# Side-chain replacements in a nanobody against a RelE/ParE family toxin

The target was a type II toxin-antitoxin system RelE/ParE family toxin from a Gammaproteobacteria bacterium: MVVRPSTIPRSVLGPAVWHPRAANLRANSVALRWTQSAYGDLRRLYDFLEPVNPGAAIRAVRLIVNRIERIPPQPRLGERLPRFGPREVRRVLVAKYEIRYELTDSDVVVLRIFHAREDR

The starting binder was a 126-residue nanobody: QVQLVESGGGLVQAGGSLRLSCAASGRTSSLKSMGWFRQAQGKEREFVATIRLSSGRTYYTNSVKGRFTISRDDATNTVYLQMNSLKPEDTAIYYCAAVHFEPRSGYGNFLLYHYWGQGTQVTVSS

All structures and binding outcomes described here were predicted by a model, not measured. Numbering is sequential along each chain and follows no antibody scheme.

The site was mostly helical. It offered two aromatic rings, Tyr39 and Tyr46, and a hydrophobic patch of Leu42, Val61 and Val65, among polar residues such as Gln36, Arg43, Arg62 and Glu69. The nanobody engaged it mainly through its third binding loop, CDR3, with help from CDR1. Each candidate was built on and compared with the current lead, initially the starting design.

## Phenylalanine 101 to leucine, histidine 114 to tryptophan, tyrosine 115 to asparagine

In CDR3, Phe101 rested on the target's hydrophobic patch, while His114 lay against target Tyr46 and Tyr115 hydrogen-bonded to it. Computationally, this candidate bound far less favorably than the current lead and was dropped. Its pose was uncertain, and the three effects could not be separated.

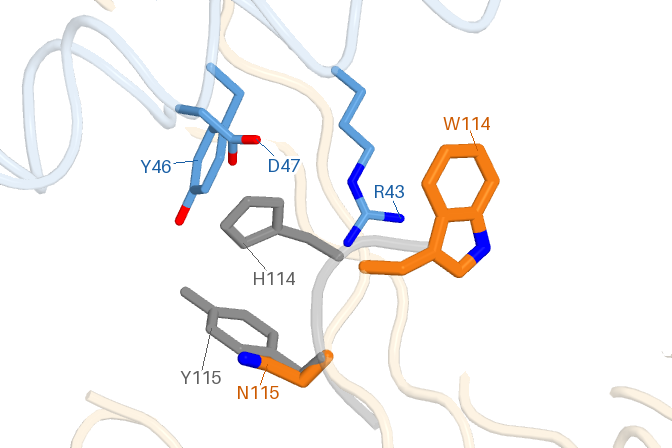
Histidine 114 to tryptophan and tyrosine 115 to asparagine, overlaid on the earlier pose, with old side chains gray, new ones orange and target Arg43, Tyr46 and Asp47 blue. Throughout, dashed lines are the polar contacts of just the one model drawn; the description keeps to bonds found in a majority of the models.

## Lysine 32 to glutamine, serine 105 to phenylalanine

Lys32 in CDR1 lay against the like-charged target Arg62, and Ser105 in CDR3 grazed target Leu32, Trp34, Tyr39 and Glu69. The pair made a likely poorer binder and was not kept. No reliable pose emerged. Any relief of charge repulsion may have been outweighed by a bulky ring at 105.

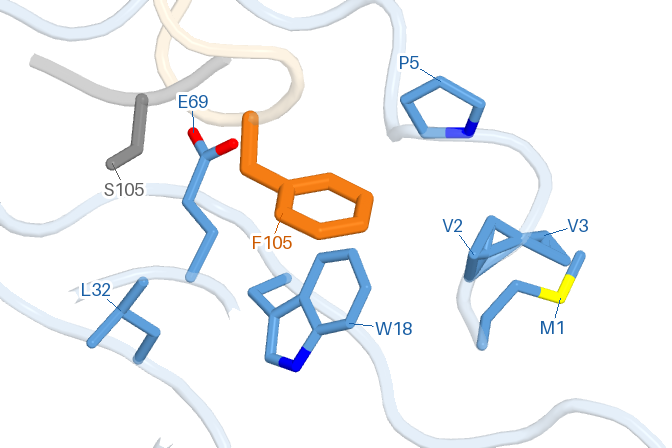
Serine 105 to phenylalanine, with target residues including Trp18, Leu32 and Glu69.

## Phenylalanine 101 to leucine

This replacement isolated the binder ring that contacted target Leu42, Val61 and Val65. Swapping in leucine was predicted to weaken binding greatly, so the current lead stood. The binder could not be placed with confidence. Leucine is also hydrophobic, which suggested that the patch needed phenylalanine's size or flat shape too.

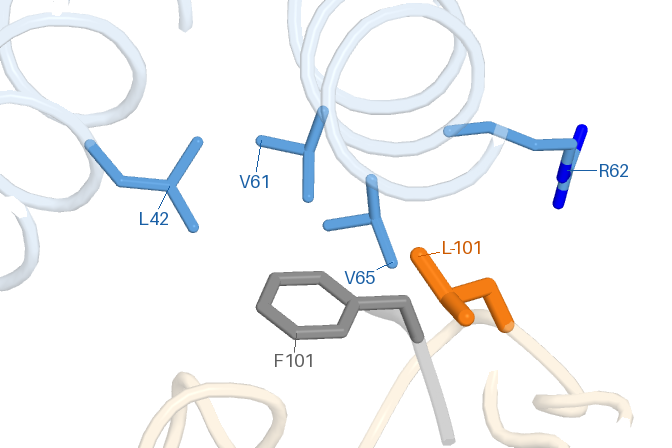
Phenylalanine 101 to leucine beside target Leu42, Val61, Arg62 and Val65.

## Phenylalanine 101 to histidine

Here a smaller, more polar ring replaced the one on the hydrophobic patch. The predicted change in binding was a decrease, and phenylalanine stayed. With no dependable pose, one inference was that histidine preserved the flat shape but brought nitrogens ill suited to a nonpolar surface.

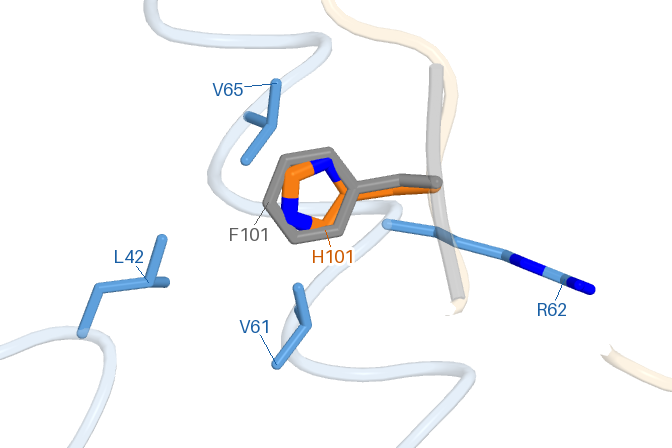
Phenylalanine 101 to histidine beside target Leu42, Val61, Arg62 and Val65.

## Arginine 27 to proline

Arg27 in CDR1 only brushed target Pro54, Gly55 and Ile58. Modelling suggested essentially unchanged binding, and the current lead was retained. Proline made no persistent target contact, so this peripheral position probably contributed little.

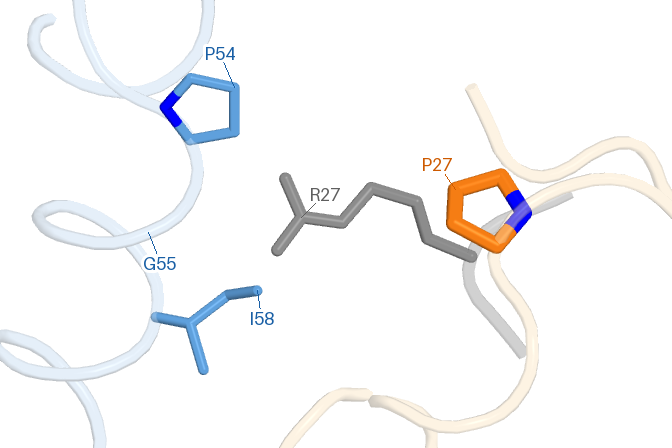
Arginine 27 to proline, with target Pro54, Gly55 and Ile58.

## Arginine 27 to glutamine, tyrosine 113 to threonine

Binder Arg27 sat at the rim, while Tyr113 in CDR3 made a backbone hydrogen bond to target Arg43. In the computation, this candidate compared very unfavorably with the current lead and was discarded. Its placement was unresolved. Since position 27 had tolerated proline, suspicion fell on threonine, whose branching can alter backbone shape.

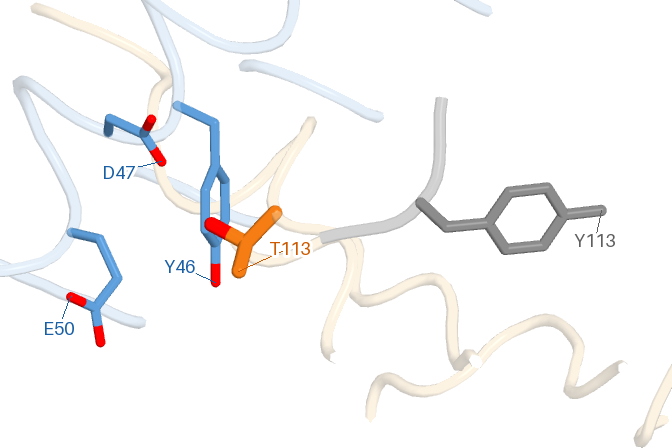
Tyrosine 113 to threonine, overlaid on the earlier pose, with target Tyr46, Asp47 and Glu50.

## Histidine 100 to asparagine, asparagine 109 to leucine, leucine 111 to serine

In CDR3, His100 lay against target Tyr46 and Ile58, hydrogen-bonding to Tyr46 and, through backbone, to Arg62. Binder Asn109 hydrogen-bonded to target Gln36 and joined Leu111 against target Tyr39. The result was likely a much poorer binder and was set aside. No pose was trustworthy, but packing on both target tyrosines may have suffered.

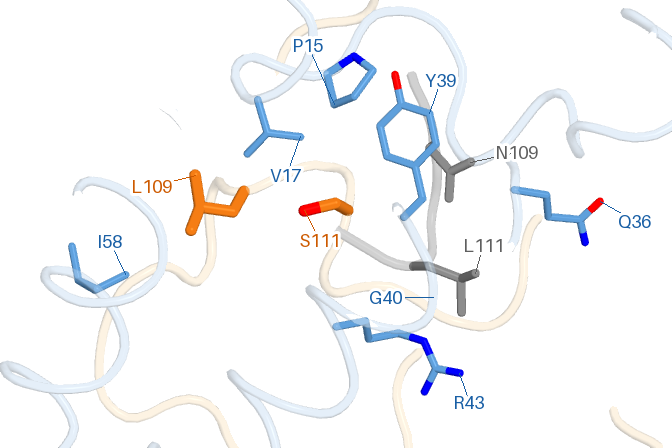
Leucine 111 to serine and asparagine 109 to leucine, with target residues including Gln36, Tyr39 and Arg43.

## Asparagine 109 to glutamine, leucine 112 to methionine, histidine 114 to arginine

Binder Asn109 and Leu112 contacted target Tyr39, and His114 contacted target Tyr46. Introducing the three replacements was expected to leave a far weaker binder, so none was kept. The model settled on no pose. Longer, more flexible side chains may have fitted these rings less well.

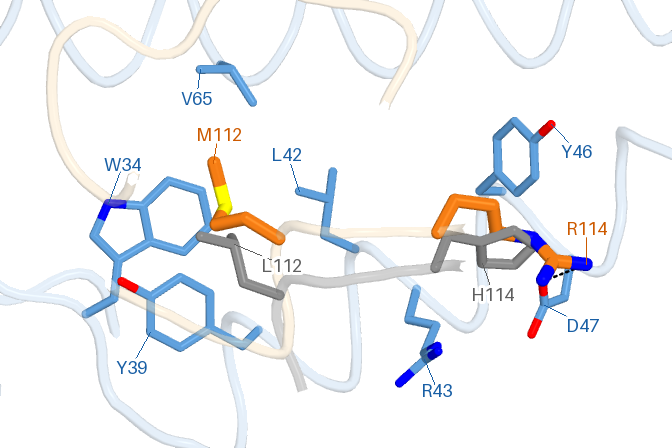
Histidine 114 to arginine and leucine 112 to methionine, with target residues including Tyr39, Arg43 and Tyr46.

## Phenylalanine 101 to methionine, glycine 106 to valine, leucine 111 to threonine

Binder Phe101 covered the hydrophobic patch, while Gly106 skimmed target Tyr39 and Leu111 pressed against it. Computed binding fell sharply, leaving the current lead in place. The new contacts were uncertain. Losing the ring at 101 was a plausible cause, though it was not isolated here.

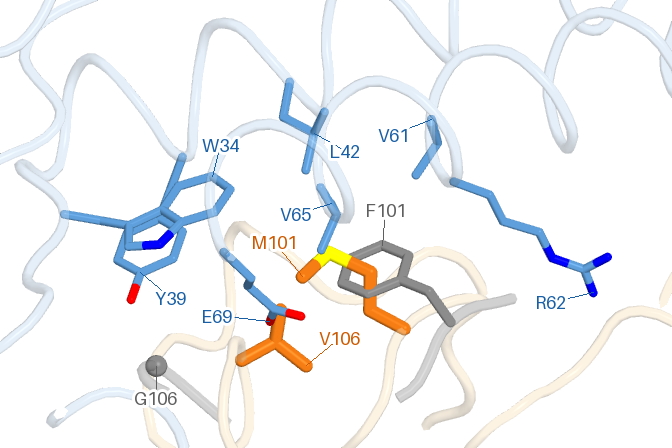
Phenylalanine 101 to methionine and glycine 106 to valine, overlaid on the earlier pose, with target residues including Tyr39, Leu42 and Val65.

## Phenylalanine 101 to isoleucine, serine 105 to arginine, asparagine 109 to glycine

Alongside Phe101 on the patch, this candidate changed the lightly engaged Ser105 and Asn109, the partner of target Gln36 and Tyr39. The prediction pointed to much poorer binding, and the candidate was dropped. It had no reliable pose, but removing both an aromatic ring and a hydrogen-bonding amide was probably costly.

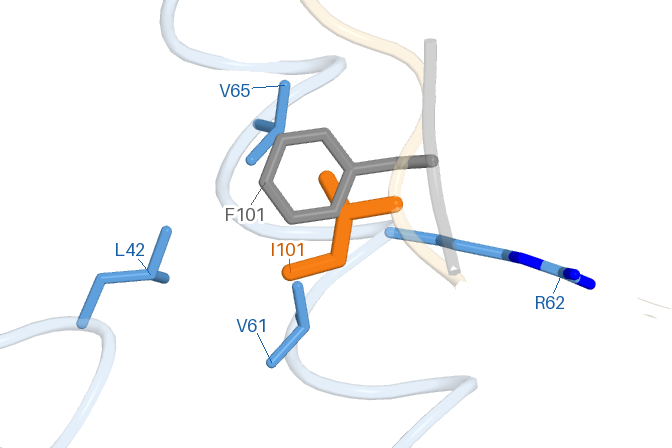
Phenylalanine 101 to isoleucine, overlaid on the earlier pose, with target Leu42, Val61, Arg62 and Val65.

## Phenylalanine 101 to tryptophan

This replacement enlarged the ring facing target Leu42, Val61 and Val65. Computationally, the candidate bound far less favorably, and phenylalanine remained. No convincing pose was found. Taken with leucine and histidine, the result implied a patch selective for size and shape as well as hydrophobicity.

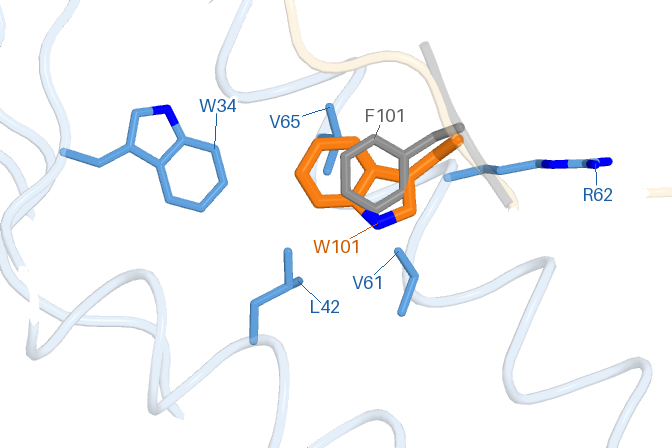
Phenylalanine 101 to tryptophan, overlaid on the earlier pose, with target residues including Leu42, Val61 and Val65.

## Histidine 100 to tyrosine, arginine 104 to tyrosine, tyrosine 113 to phenylalanine

These CDR3 residues made backbone hydrogen bonds to target Arg62, Glu69 and Arg43, respectively, and Arg104 also lay against Glu69. The combination was likely a far poorer binder and was not adopted. Its pose was undetermined. Crowding at 100 or loss of positive charge beside target Glu69 could have contributed.

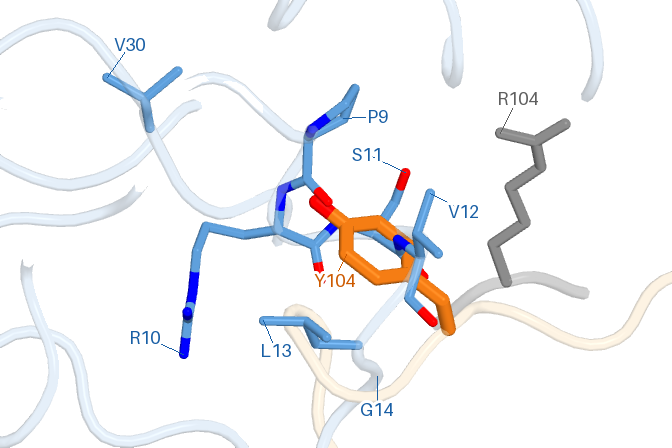
Arginine 104 to tyrosine, overlaid on the earlier pose, with target Pro9 through Gly14 and Val30.

## Histidine 100 to arginine

Binder His100 touched target Tyr46, Ile58 and Arg62. Swapping in arginine alone was predicted to weaken binding greatly, so histidine stayed. The complex could not be modelled confidently. A long cation may have lost the compact ring's fit while repelling target Arg62.

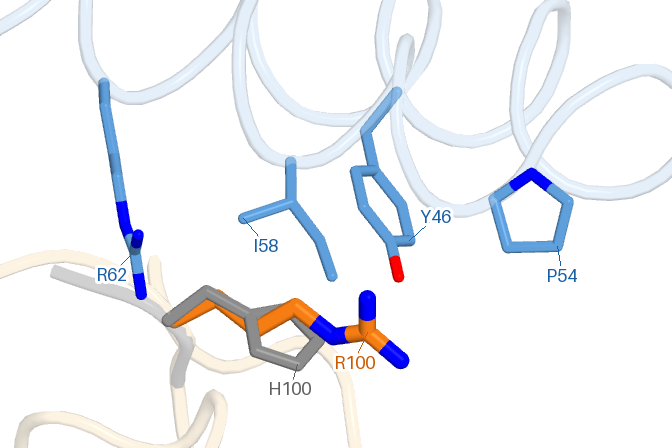
Histidine 100 to arginine, overlaid on the earlier pose, with target Tyr46, Pro54, Ile58 and Arg62.

## Glycine 106 to asparagine

Gly106 in CDR3 scarcely reached target Tyr39. The predicted change in binding was an increase, and this candidate became the current lead.

Asn106 hydrogen-bonded to target Tyr39. The pose shifted, costing binder Arg104 its backbone hydrogen bond to target Glu69, and binder Asn109 its bond to target Gln36. The amide offered a polar partner that glycine could not, although the benefit might also have come from reseating the loop.

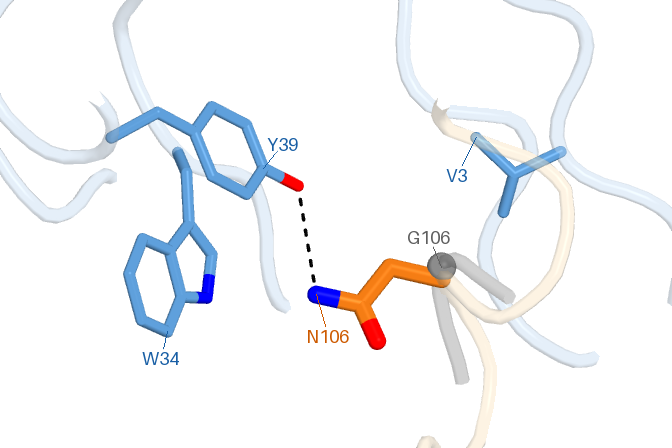
Glycine 106 to asparagine, with the old binder overlaid on the new pose beside target Val3, Trp34 and Tyr39.

## Serine 30 to aspartate, histidine 114 to phenylalanine

Ser30 in CDR1 made a backbone hydrogen bond to target Arg62, and His114 in CDR3 leaned on target Tyr46. Modelling suggested much better binding, and both replacements joined Asn106 in the current lead.

Asp30 kept the backbone bond and added packing against target Ile58. Phe114 contacted target Leu42, Arg43 and Tyr46, with a backbone hydrogen bond to Arg43. As the pose shifted, binder Arg104 regained hydrogen bonding to target Glu69, while Asn106 lost its bond to target Tyr39. A nonpolar ring plausibly suited the surface around Leu42, and an acid the neighborhood of Arg62, but neither replacement was tested alone.

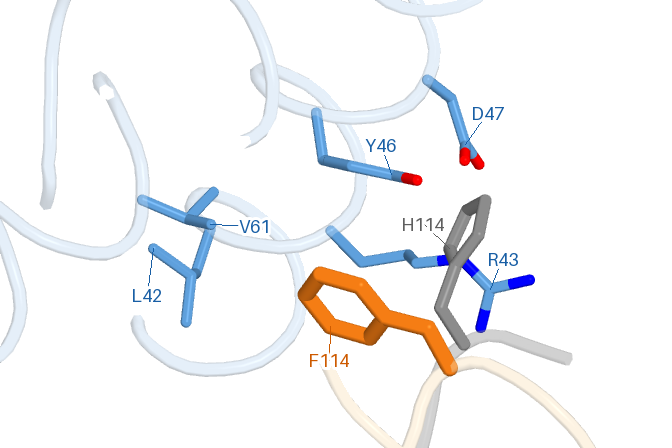
Histidine 114 to phenylalanine, with target residues including Leu42, Arg43 and Tyr46.

## Lysine 32 to alanine, glutamate 102 to serine, leucine 111 to arginine

Binder Lys32 still lay against target Arg62. In CDR3, Glu102 grazed target Glu69, and Leu111 rested on target Tyr39. Computationally, this candidate compared favorably with the current lead and replaced it.

Ala32 only brushed Arg62, Ser102 had no lasting contact, and Arg111 lay along target Gln36 and Tyr39. The pose moved, switching the hydrogen bond of binder Gln1 from target Glu50 to Tyr46. Binder Arg104 lost a salt bridge and a hydrogen bond to Glu69. Relief of like-charge repulsion and broader packing at 111 may both have helped. Credit could not be divided, and the earlier candidate with glutamine at 32 showed that removing this lysine did not guarantee a gain.

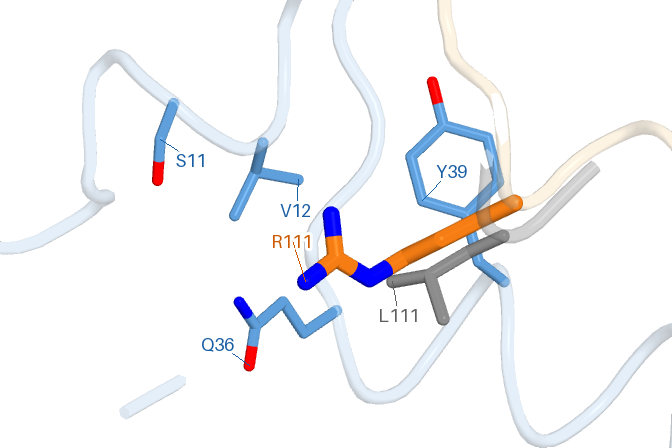
Leucine 111 to arginine, with target Ser11, Val12, Gln36 and Tyr39.

## Proline 103 to arginine

Pro103 in CDR3 made only glancing contact with target Glu69. Arginine here gave a likely much poorer binder, so proline stayed.

Arg103 skimmed target Val65 and Glu69. In the shifted pose, binder Arg111 gained a hydrogen bond to target Gln36, and binder Gln1 lost its bond to target Tyr46. These contacts did not explain so large a drop; proline may have been holding the loop in shape.

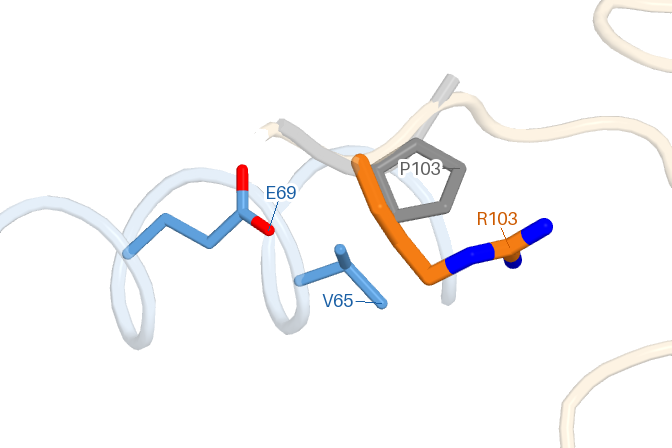
Proline 103 to arginine, with target Val65 and Glu69.

## The resulting design and what the target favored

The best design overall was: QVQLVESGGGLVQAGGSLRLSCAASGRTSDLASMGWFRQAQGKEREFVATIRLSSGRTYYTNSVKGRFTISRDDATNTVYLQMNSLKPEDTAIYYCAAVHFSPRSNYGNFRLYFYWGQGTQVTVSS

It carried serine 30 to aspartate, lysine 32 to alanine, glutamate 102 to serine, glycine 106 to asparagine, leucine 111 to arginine and histidine 114 to phenylalanine. It was predicted to bind far better than the starting design, through a confidently modelled interface.

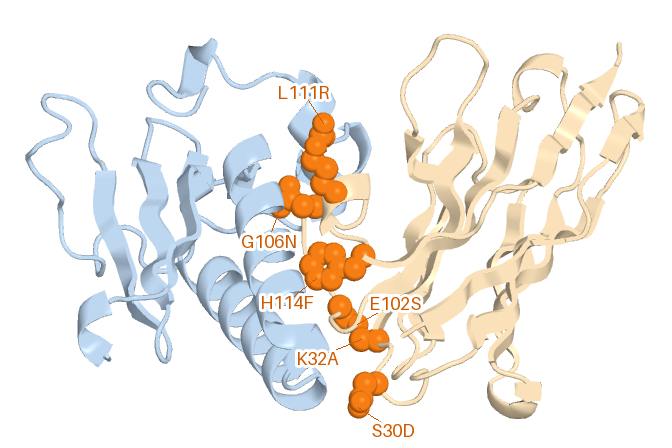
The whole final complex, with the target pale blue, the binder pale orange and the replaced side chains as orange spheres.

The predictions favored a core of binder rings: Phe101 on target Leu42, Val61 and Val65, and His100, Phe114 and Tyr115 around target Tyr46. Target Tyr39 was best served by the amide of Asn109, the long side chain of Arg111 and the hydrophobic Leu112. Around this core, the favored binder had an acid at 30, small neutral residues at 32 and 102, arginine at 104 against target Glu69, and an amide at 106, which in the final model hydrogen-bonded to the backbone of target Leu32. Several of these preferences rested on grouped replacements.

The predictions argued most directly against replacing Phe101 and against arginine in place of His100 or Pro103. More tentatively, they favored keeping Tyr113 and avoiding like charges beside target Arg62 and Glu69.